Client: The target is the RRM domain of human RNA-binding protein 25: TTVFVGNISEKASDMLIRQLLAKCGLVLSWKRVQGASGKLQAFGFCEYKEPESTLRALRLLHDLQIGEKKLLVKVDAK

The starting nanobody, numbered sequentially like the target, is: QVQLQESGGGLVQPGGSLRLSCAASGFTSEPFVESWVRQAPGEGREWVSSIIERFGEKYYADSVKGRFTIARDNVKNTLYLLMDSLKSDDTAVYYCAKTYSWFSLSDEDIYWGQGTQVTVSS

In silico complex, binder last:
Amino acid sequence: TTVFVGNISEKASDMLIRQLLAKCGLVLSWKRVQGASGKLQAFGFCEYKEPESTLRALRLLHDLQIGEKKLLVKVDAK
Amino acid sequence: QVQLQESGGGLVQPGGSLRLSCAASGFTSEPFVESWVRQAPGEGREWVSSIIERFGEKYYADSVKGRFTIARDNVKNTLYLLMDSLKSDDTAVYYCAKTYSWFSLSDEDIYWGQGTQVTVSS
């Protein structure tokens, strides 16, 4: 069960994002696009063990203000 | 076997436009993330844009926002990069890259095309 997480502020550490996702359920993986210099880009994908965790992430994290940006969370309809 | 082939590159004046295409064959399932990545002479690879069709999302590097558009033609199974307002800094070999799971541009699980040269000269 996959969640798309986008519009991530440069001011948000990857550790912060991982911690927020972990509050919503058991994270099987968190992968973020990484540029050639190692810089993390503004989006990634989180895989949760339980479908309920994806709905919790959508409810709690979508539009969360981090720095000057609001976090974008979308769930896979399947 | 999976193959990606870019086309549409060329020589263009500053302010000009180009449309790059990436034709794909041999995939057994739809790739999760589809991207354009460029490499200027003597530089490392620079991520340009990604489309995540499954979620309806498109992302662009800051250096190209407002000038480049990533698009996909699902019927032709072709990925496009529409480049407008080209600058000399956009000169590079442009590659399409497709992956079932996105992690890093140095990841071995990324399928790459051969590249197409874009040259913007004043």
């Amino acid at each position: 069960t996959t969640v798309f997480v986008g519009n991530i502020s440069e001011k948000a550490s990857d550790m912060l994002i991982r911690q927020l996702l972990a509050k919503c359920g058991l994270v099987l993986s968190w992968k973020r696009v990484q540029g050639a210099s190692g810089k993390l880009q503004a989006f990634g994908f989180c895989e949760y063990k339980e479908p309920e965790s994806t709905l919790r992430a959508l409810r709690l994290l979508h539009d969360l203000q981090i720095g000057e940006k609001k976090l974008l969370v979308k769930v896979d309809a399947k | 076997q999976v193959q990606l082939q870019e086309s549409g590159g060329g020589l263009v004046q500053p302010g000009g436009s180009l449309r790059l295409s990436c034709a794909a064959s041999g995939f057994t399932s739809e790739p999760f993330v589809e991207s354009w990545v460029r490499q200027a002479p003597g530089e490392g690879r620079e991520w340009v844009s990604s489309i995540i069709e499954r979620f309806g999302e498109k992302y662009y590097a800051d250096s190209v926002k407002g000038r480049f558009t990533i698009a996909r033609d699902n019927v032709k199974n072709t990925l496009y990069l529409l480049m407008d307002s080209l600058k000399s800094d956009d000169t590079a070999v442009y590659y399409c890259a497709k992956t079932y799971s996105w992690f890093s541009l140095s990841d071995e699980d990324i399928y790459w095309g051969q590249g197409t040269q874009v040259t913007v000269s004043s």

Consultant: All structures and outcomes here come from computational predictions of the interface, not from measurements.

Client: Would the binder substitutions E57L and W102F disrupt binding?

Consultant: Yes, predicted binding is disrupted. Binder E57 forms a salt bridge with target K74 and lies against F4 and L72, while binder W102 only grazes the target. The variant cannot be placed reliably. Leucine's lack of charge may matter, but the substitutions are not separated. The start remains the baseline.

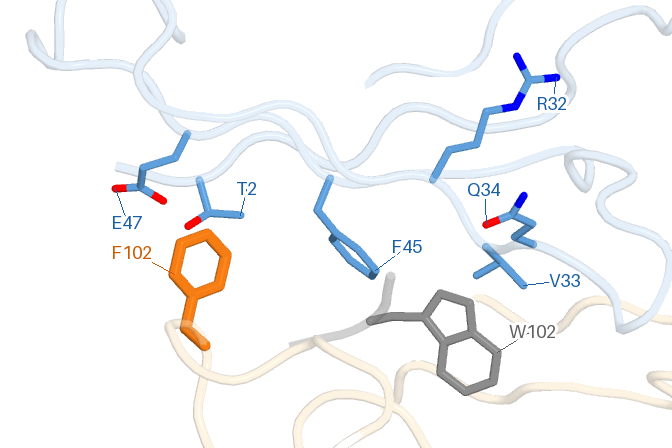
W102F overlaid on the earlier pose near target V33, F45 and E47, with the old side chain gray, the new one orange and target residues blue. Throughout, dashed lines are the polar contacts of just the one model drawn; some don't hold up in repeat predictions, and the text doesn't count them.

Client: Does binding rise after F55R and Y59E?

Consultant: No, it is predicted to fall. Binder F55 covers target F4, F45 and K74 through D76, while binder Y59 meets target F4 and F43. No dependable pose emerges, and charged side chains probably suit this aromatic surface poorly.

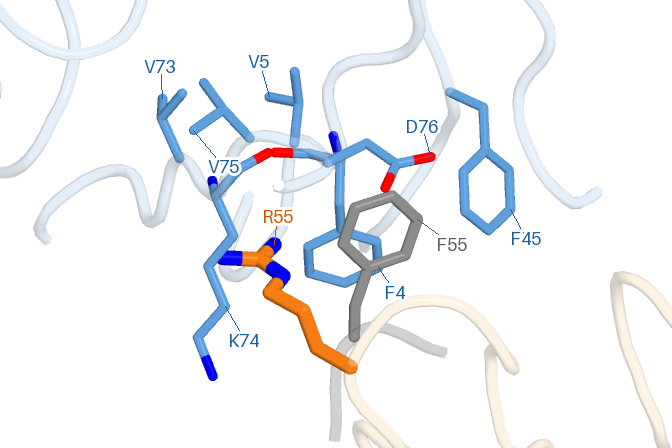
F55R overlaid on the earlier pose near target F4, F45 and K74.

Client: True or false: F55I alone strengthens binding.

Consultant: False; modelled binding gets weaker, and the binder's placement becomes uncertain. Isoleucine is still hydrophobic, which suggests that target F4 and F45 favor the flat ring itself.

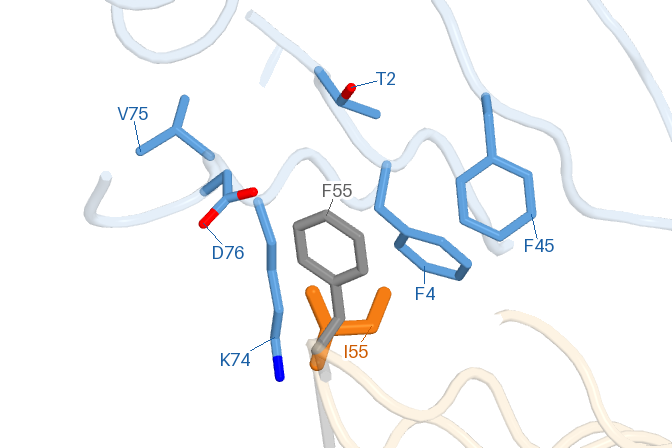
F55I overlaid on the earlier pose beside target F4, F45 and D76.

Client: What would you expect I52P with F55Y to do to binding?

Consultant: Probably weaken it. Binder I52 rests on target F43 and F45, next to the patch under binder F55. Proline could distort CDR2, or tyrosine's hydroxyl could be awkward to bury, but there is no trustworthy pose to tell these apart.

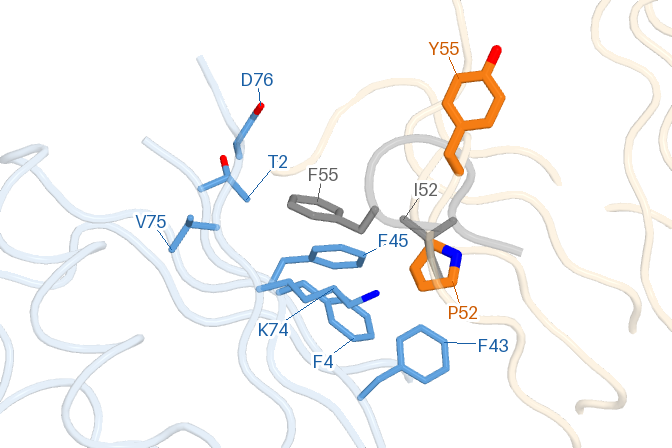
I52P and F55Y overlaid on the earlier pose near target F4, F43 and F45.

Client: Would F103T and L105V disrupt binding?

Consultant: No, predicted binding looks undisturbed. In CDR3, F103 only brushes target K31, V33 and Q34, and threonine makes no lasting contact. Binder position 105 trades target A36 for K31. Little seems lost or gained, and the baseline stays.

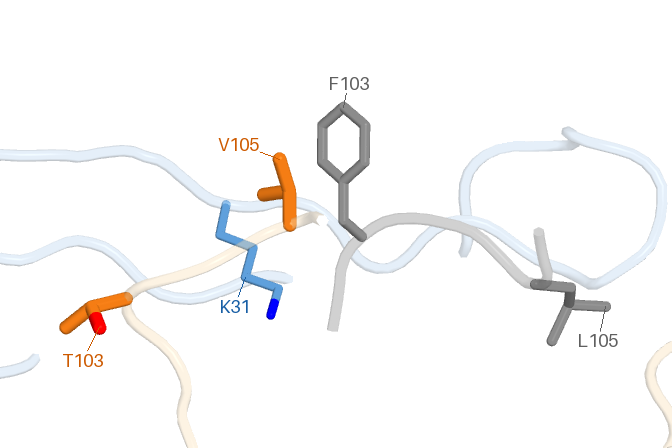
F103T and L105V with target K31, the old binder overlaid on the new pose.

Client: Determine whether binding rises after D107E and I110F.

Consultant: Yes, it rises in the prediction. Neither original residue holds a steady contact. Binder E107 now rests on target A36 and hydrogen-bonds with Q34 and the backbone of S37 and G38, while binder F110 skims target V33 and Q34. Glutamate's extra reach may suit this loop, though the gain belongs to the pair. Both enter the baseline.

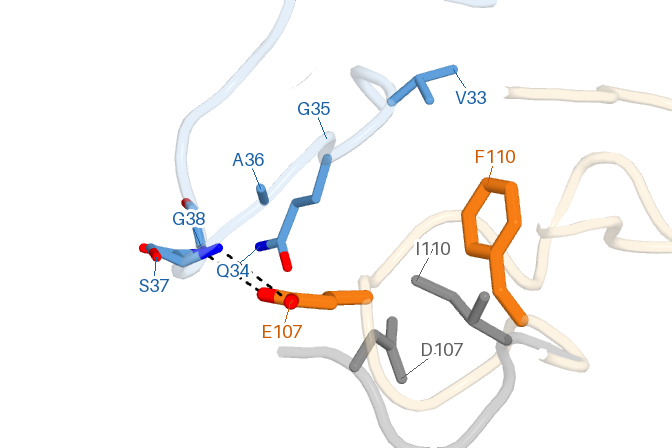
D107E and I110F beside target V33 through G38, the old binder overlaid on the new pose.

Client: True or false: Y59W strengthens binding.

Consultant: False; computed binding gets far weaker. Binder Y59 sits against target F4 and F43 and hydrogen-bonds to the backbone of N7. Tryptophan yields no reliable pose. It is bulkier and lacks the hydroxyl, so being aromatic is apparently not enough here.

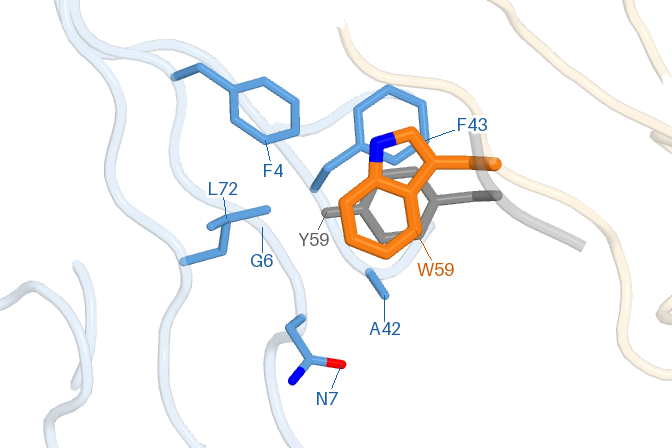
Y59W near target F4, N7 and F43.

Client: What should T99Y do to binding, if anything?

Consultant: It is expected to weaken it. Neither side chain steadily touches the target, yet binder F32, V33 and W47 lose contact with target F45, V33 and G35, respectively, while binder V33 gains target F43. The larger ring may act indirectly by shifting its neighbors.

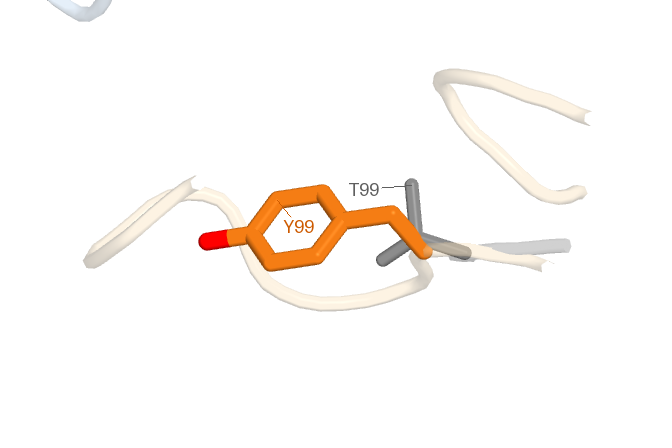
T99Y, with no target residue close enough to be drawn.

Client: Would F32I disrupt binding?

Consultant: No, it enhances predicted binding and joins the baseline. Both side chains at this CDR1 position lean on target F45. In CDR3, W102 leaves target S29 and E47 for T2, and binder F103 picks up target S29. The smaller residue may let CDR3 settle differently.

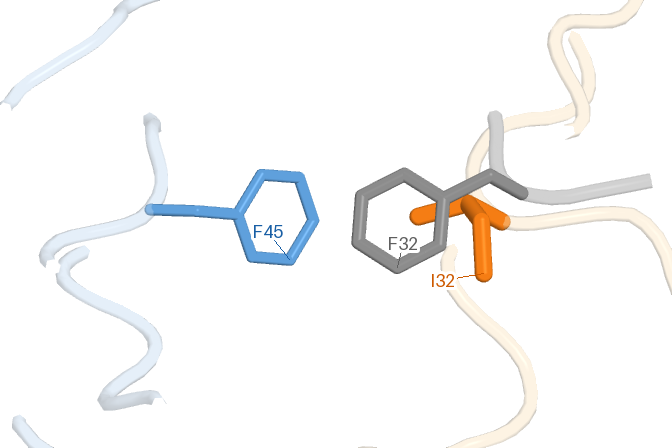
F32I beside target F45.

Client: Does binding rise after S50Y?

Consultant: No, modelled binding falls sharply. Binder S50 tucks against target F43. Tyrosine adds packing and a hydrogen bond with target Q41, but binder F55 and Y59 lose their hydrogen bonds to target K74 and N7. Its bulk seems to push CDR2 out of position.

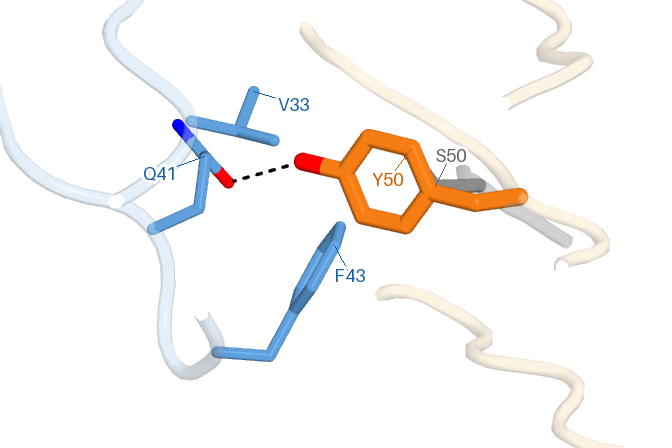
S50Y near target V33, Q41 and F43.

Client: True or false: F55V with F103I strengthens binding.

Consultant: False; predicted binding gets much weaker. Binder V55 keeps target F4 and K74 but loses F45, D76 and the backbone hydrogen bond to K74. Binder F103, which in this baseline spans target S29, K31, F45 and E47, gives way to an isoleucine with just a backbone hydrogen bond to K31. Lost packing at either site could contribute.

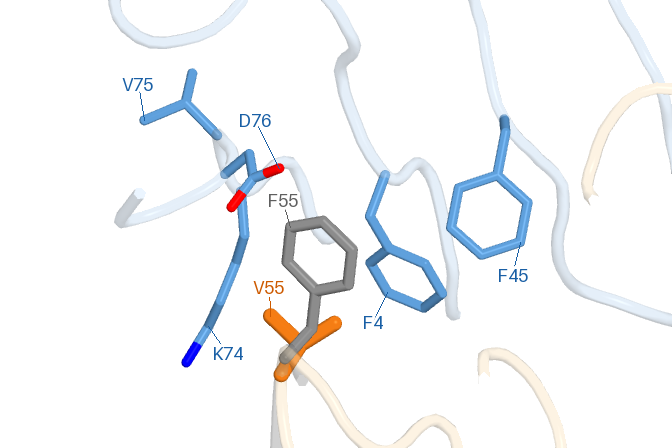
F55V near target F4, F45, K74 and D76.

Client: How would you expect I52W to affect binding?

Consultant: It would probably weaken it greatly. Binder I52 now fits among target F4, F43 and F45. Tryptophan leaves the complex without a convincing arrangement, likely because it is too large for that space.

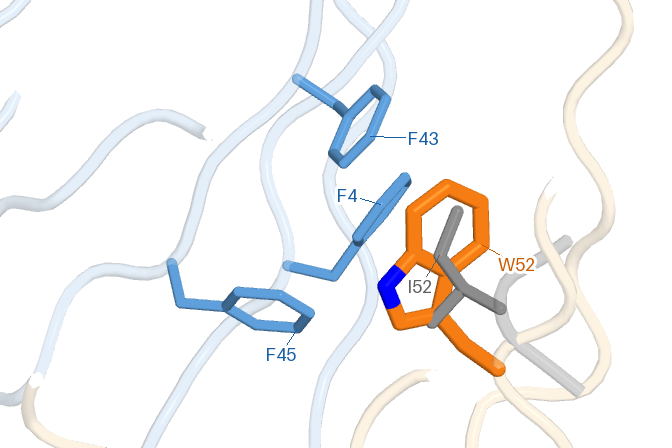
I52W among target F4, F43 and F45.

Client: Would W102F and S106K disrupt binding?

Consultant: No, they enhance computed binding, and both are carried forward. Binder F102 keeps tryptophan's contacts with target T2 and F45, while position 106 swaps a hydrogen bond to target Q34 for a glancing touch. Those changes alone don't explain the gain, but binder W47, F55 and E57 add packing on target V33, V75 and K74, respectively, suggesting a closer overall fit.

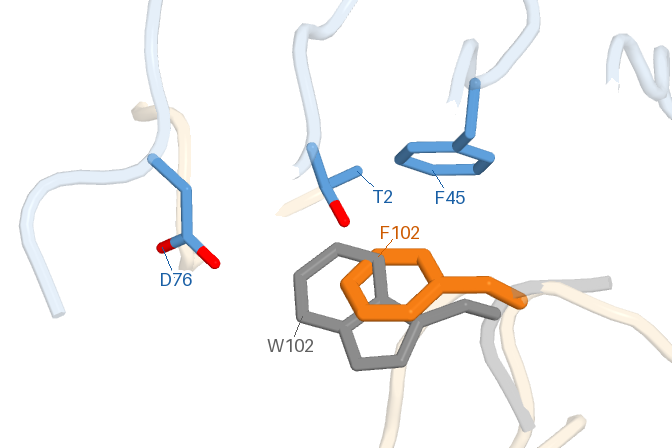
W102F near target T2, F45 and D76.

Client: Determine whether binding rises after S50I.

Consultant: No, it falls steeply in the prediction. Isoleucine keeps target F43 and reaches Q41, but binder V33, W47 and Y59 lose target F43, Q41 and G6, respectively. As in the S50Y trial, a larger residue appears to gain contact at its neighbors' expense.

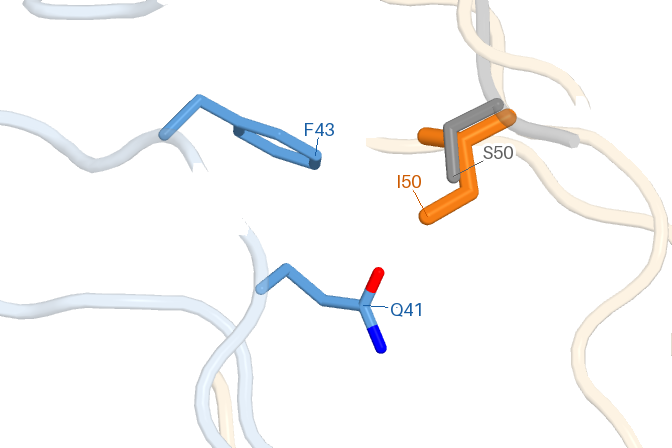
S50I beside target Q41 and F43.

Client: True or false: R54V with K106A strengthens binding.

Consultant: False; modelled binding gets far weaker. Binder R54 forms a salt bridge with target D76, despite the like charge of nearby K78, and valine hardly reaches that loop. Binder position 106 only grazes target Q34 either way. The lost salt bridge is the likelier cause, though this trial doesn't isolate it.

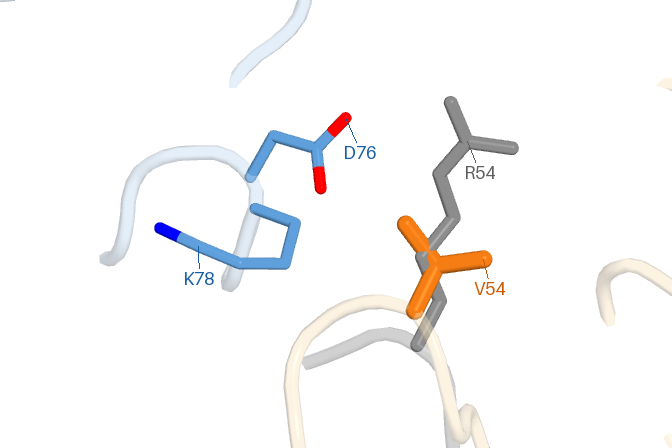
R54V near target D76 and K78.

Client: What would you expect L105Q to do to binding?

Consultant: Probably strengthen it, so it enters the baseline. Like leucine, binder Q105 lies against target K31, V33 and F45 and pairs backbone to backbone with Q34, though it loses R32. Binder K106 now packs against target Q34, and binder E107 rearranges its hydrogen bond to Q34 and gains one to target S37. Glutamine may help CDR3 sit along that loop.

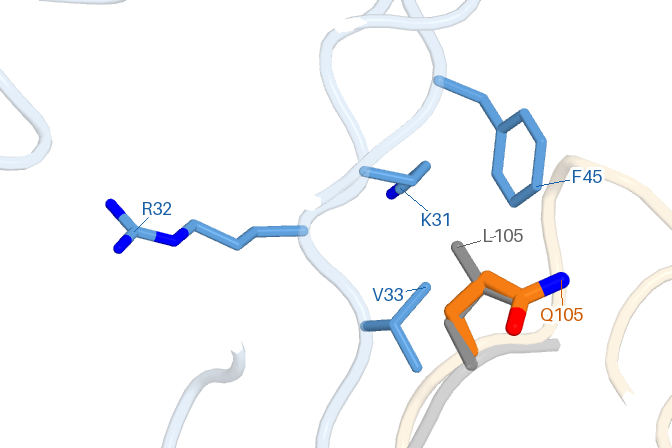
L105Q near target K31, R32, V33 and F45.

Client: Which design is best overall?

Consultant: The one carrying F32I, W102F, L105Q, S106K, D107E and I110F, which has a confidently modelled interface and is predicted to bind far better than the start: QVQLQESGGGLVQPGGSLRLSCAASGFTSEPIVESWVRQAPGEGREWVSSIIERFGEKYYADSVKGRFTIARDNVKNTLYLLMDSLKSDDTAVYYCAKTYSFFSQKEEDFYWGQGTQVTVSS

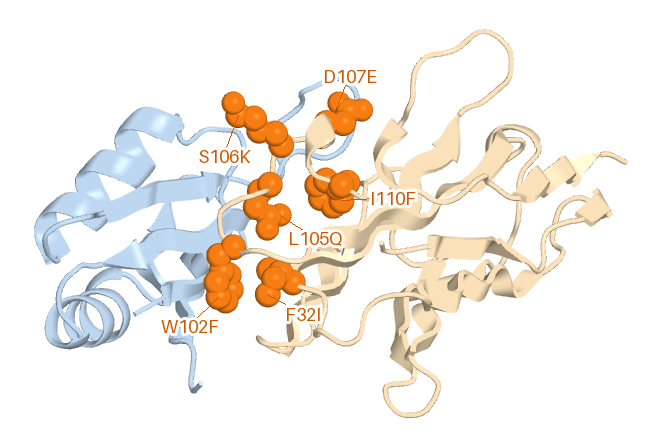
The whole final complex, with the target pale blue, the binder pale orange and side chains that differ from the start as orange spheres.

Client: What does this target want from a binder?

Consultant: The predictions favor a closely fitted CDR2 over the target's strand residues F4, F43 and F45: a small serine at binder position 50, isoleucine at 52, phenylalanine at 55 and a hydrogen-bonding tyrosine at 59. Beside that patch, binder R54 and E57 pair with target D76 and K74, though neither is varied alone.

They also favor isoleucine at binder position 32 and glutamine at 105, both against target F45. Binder E107 hydrogen-bonds along the target loop from Q34 to G38 and is favored together with binder F110, as F102 is with K106.

They argue against extra bulk at binder positions 50, 52, 59 and 99, against replacing the ring at 55 with a branched aliphatic side chain, and, less directly, against putting charges on the aromatic patch or removing the salt bridges beside it.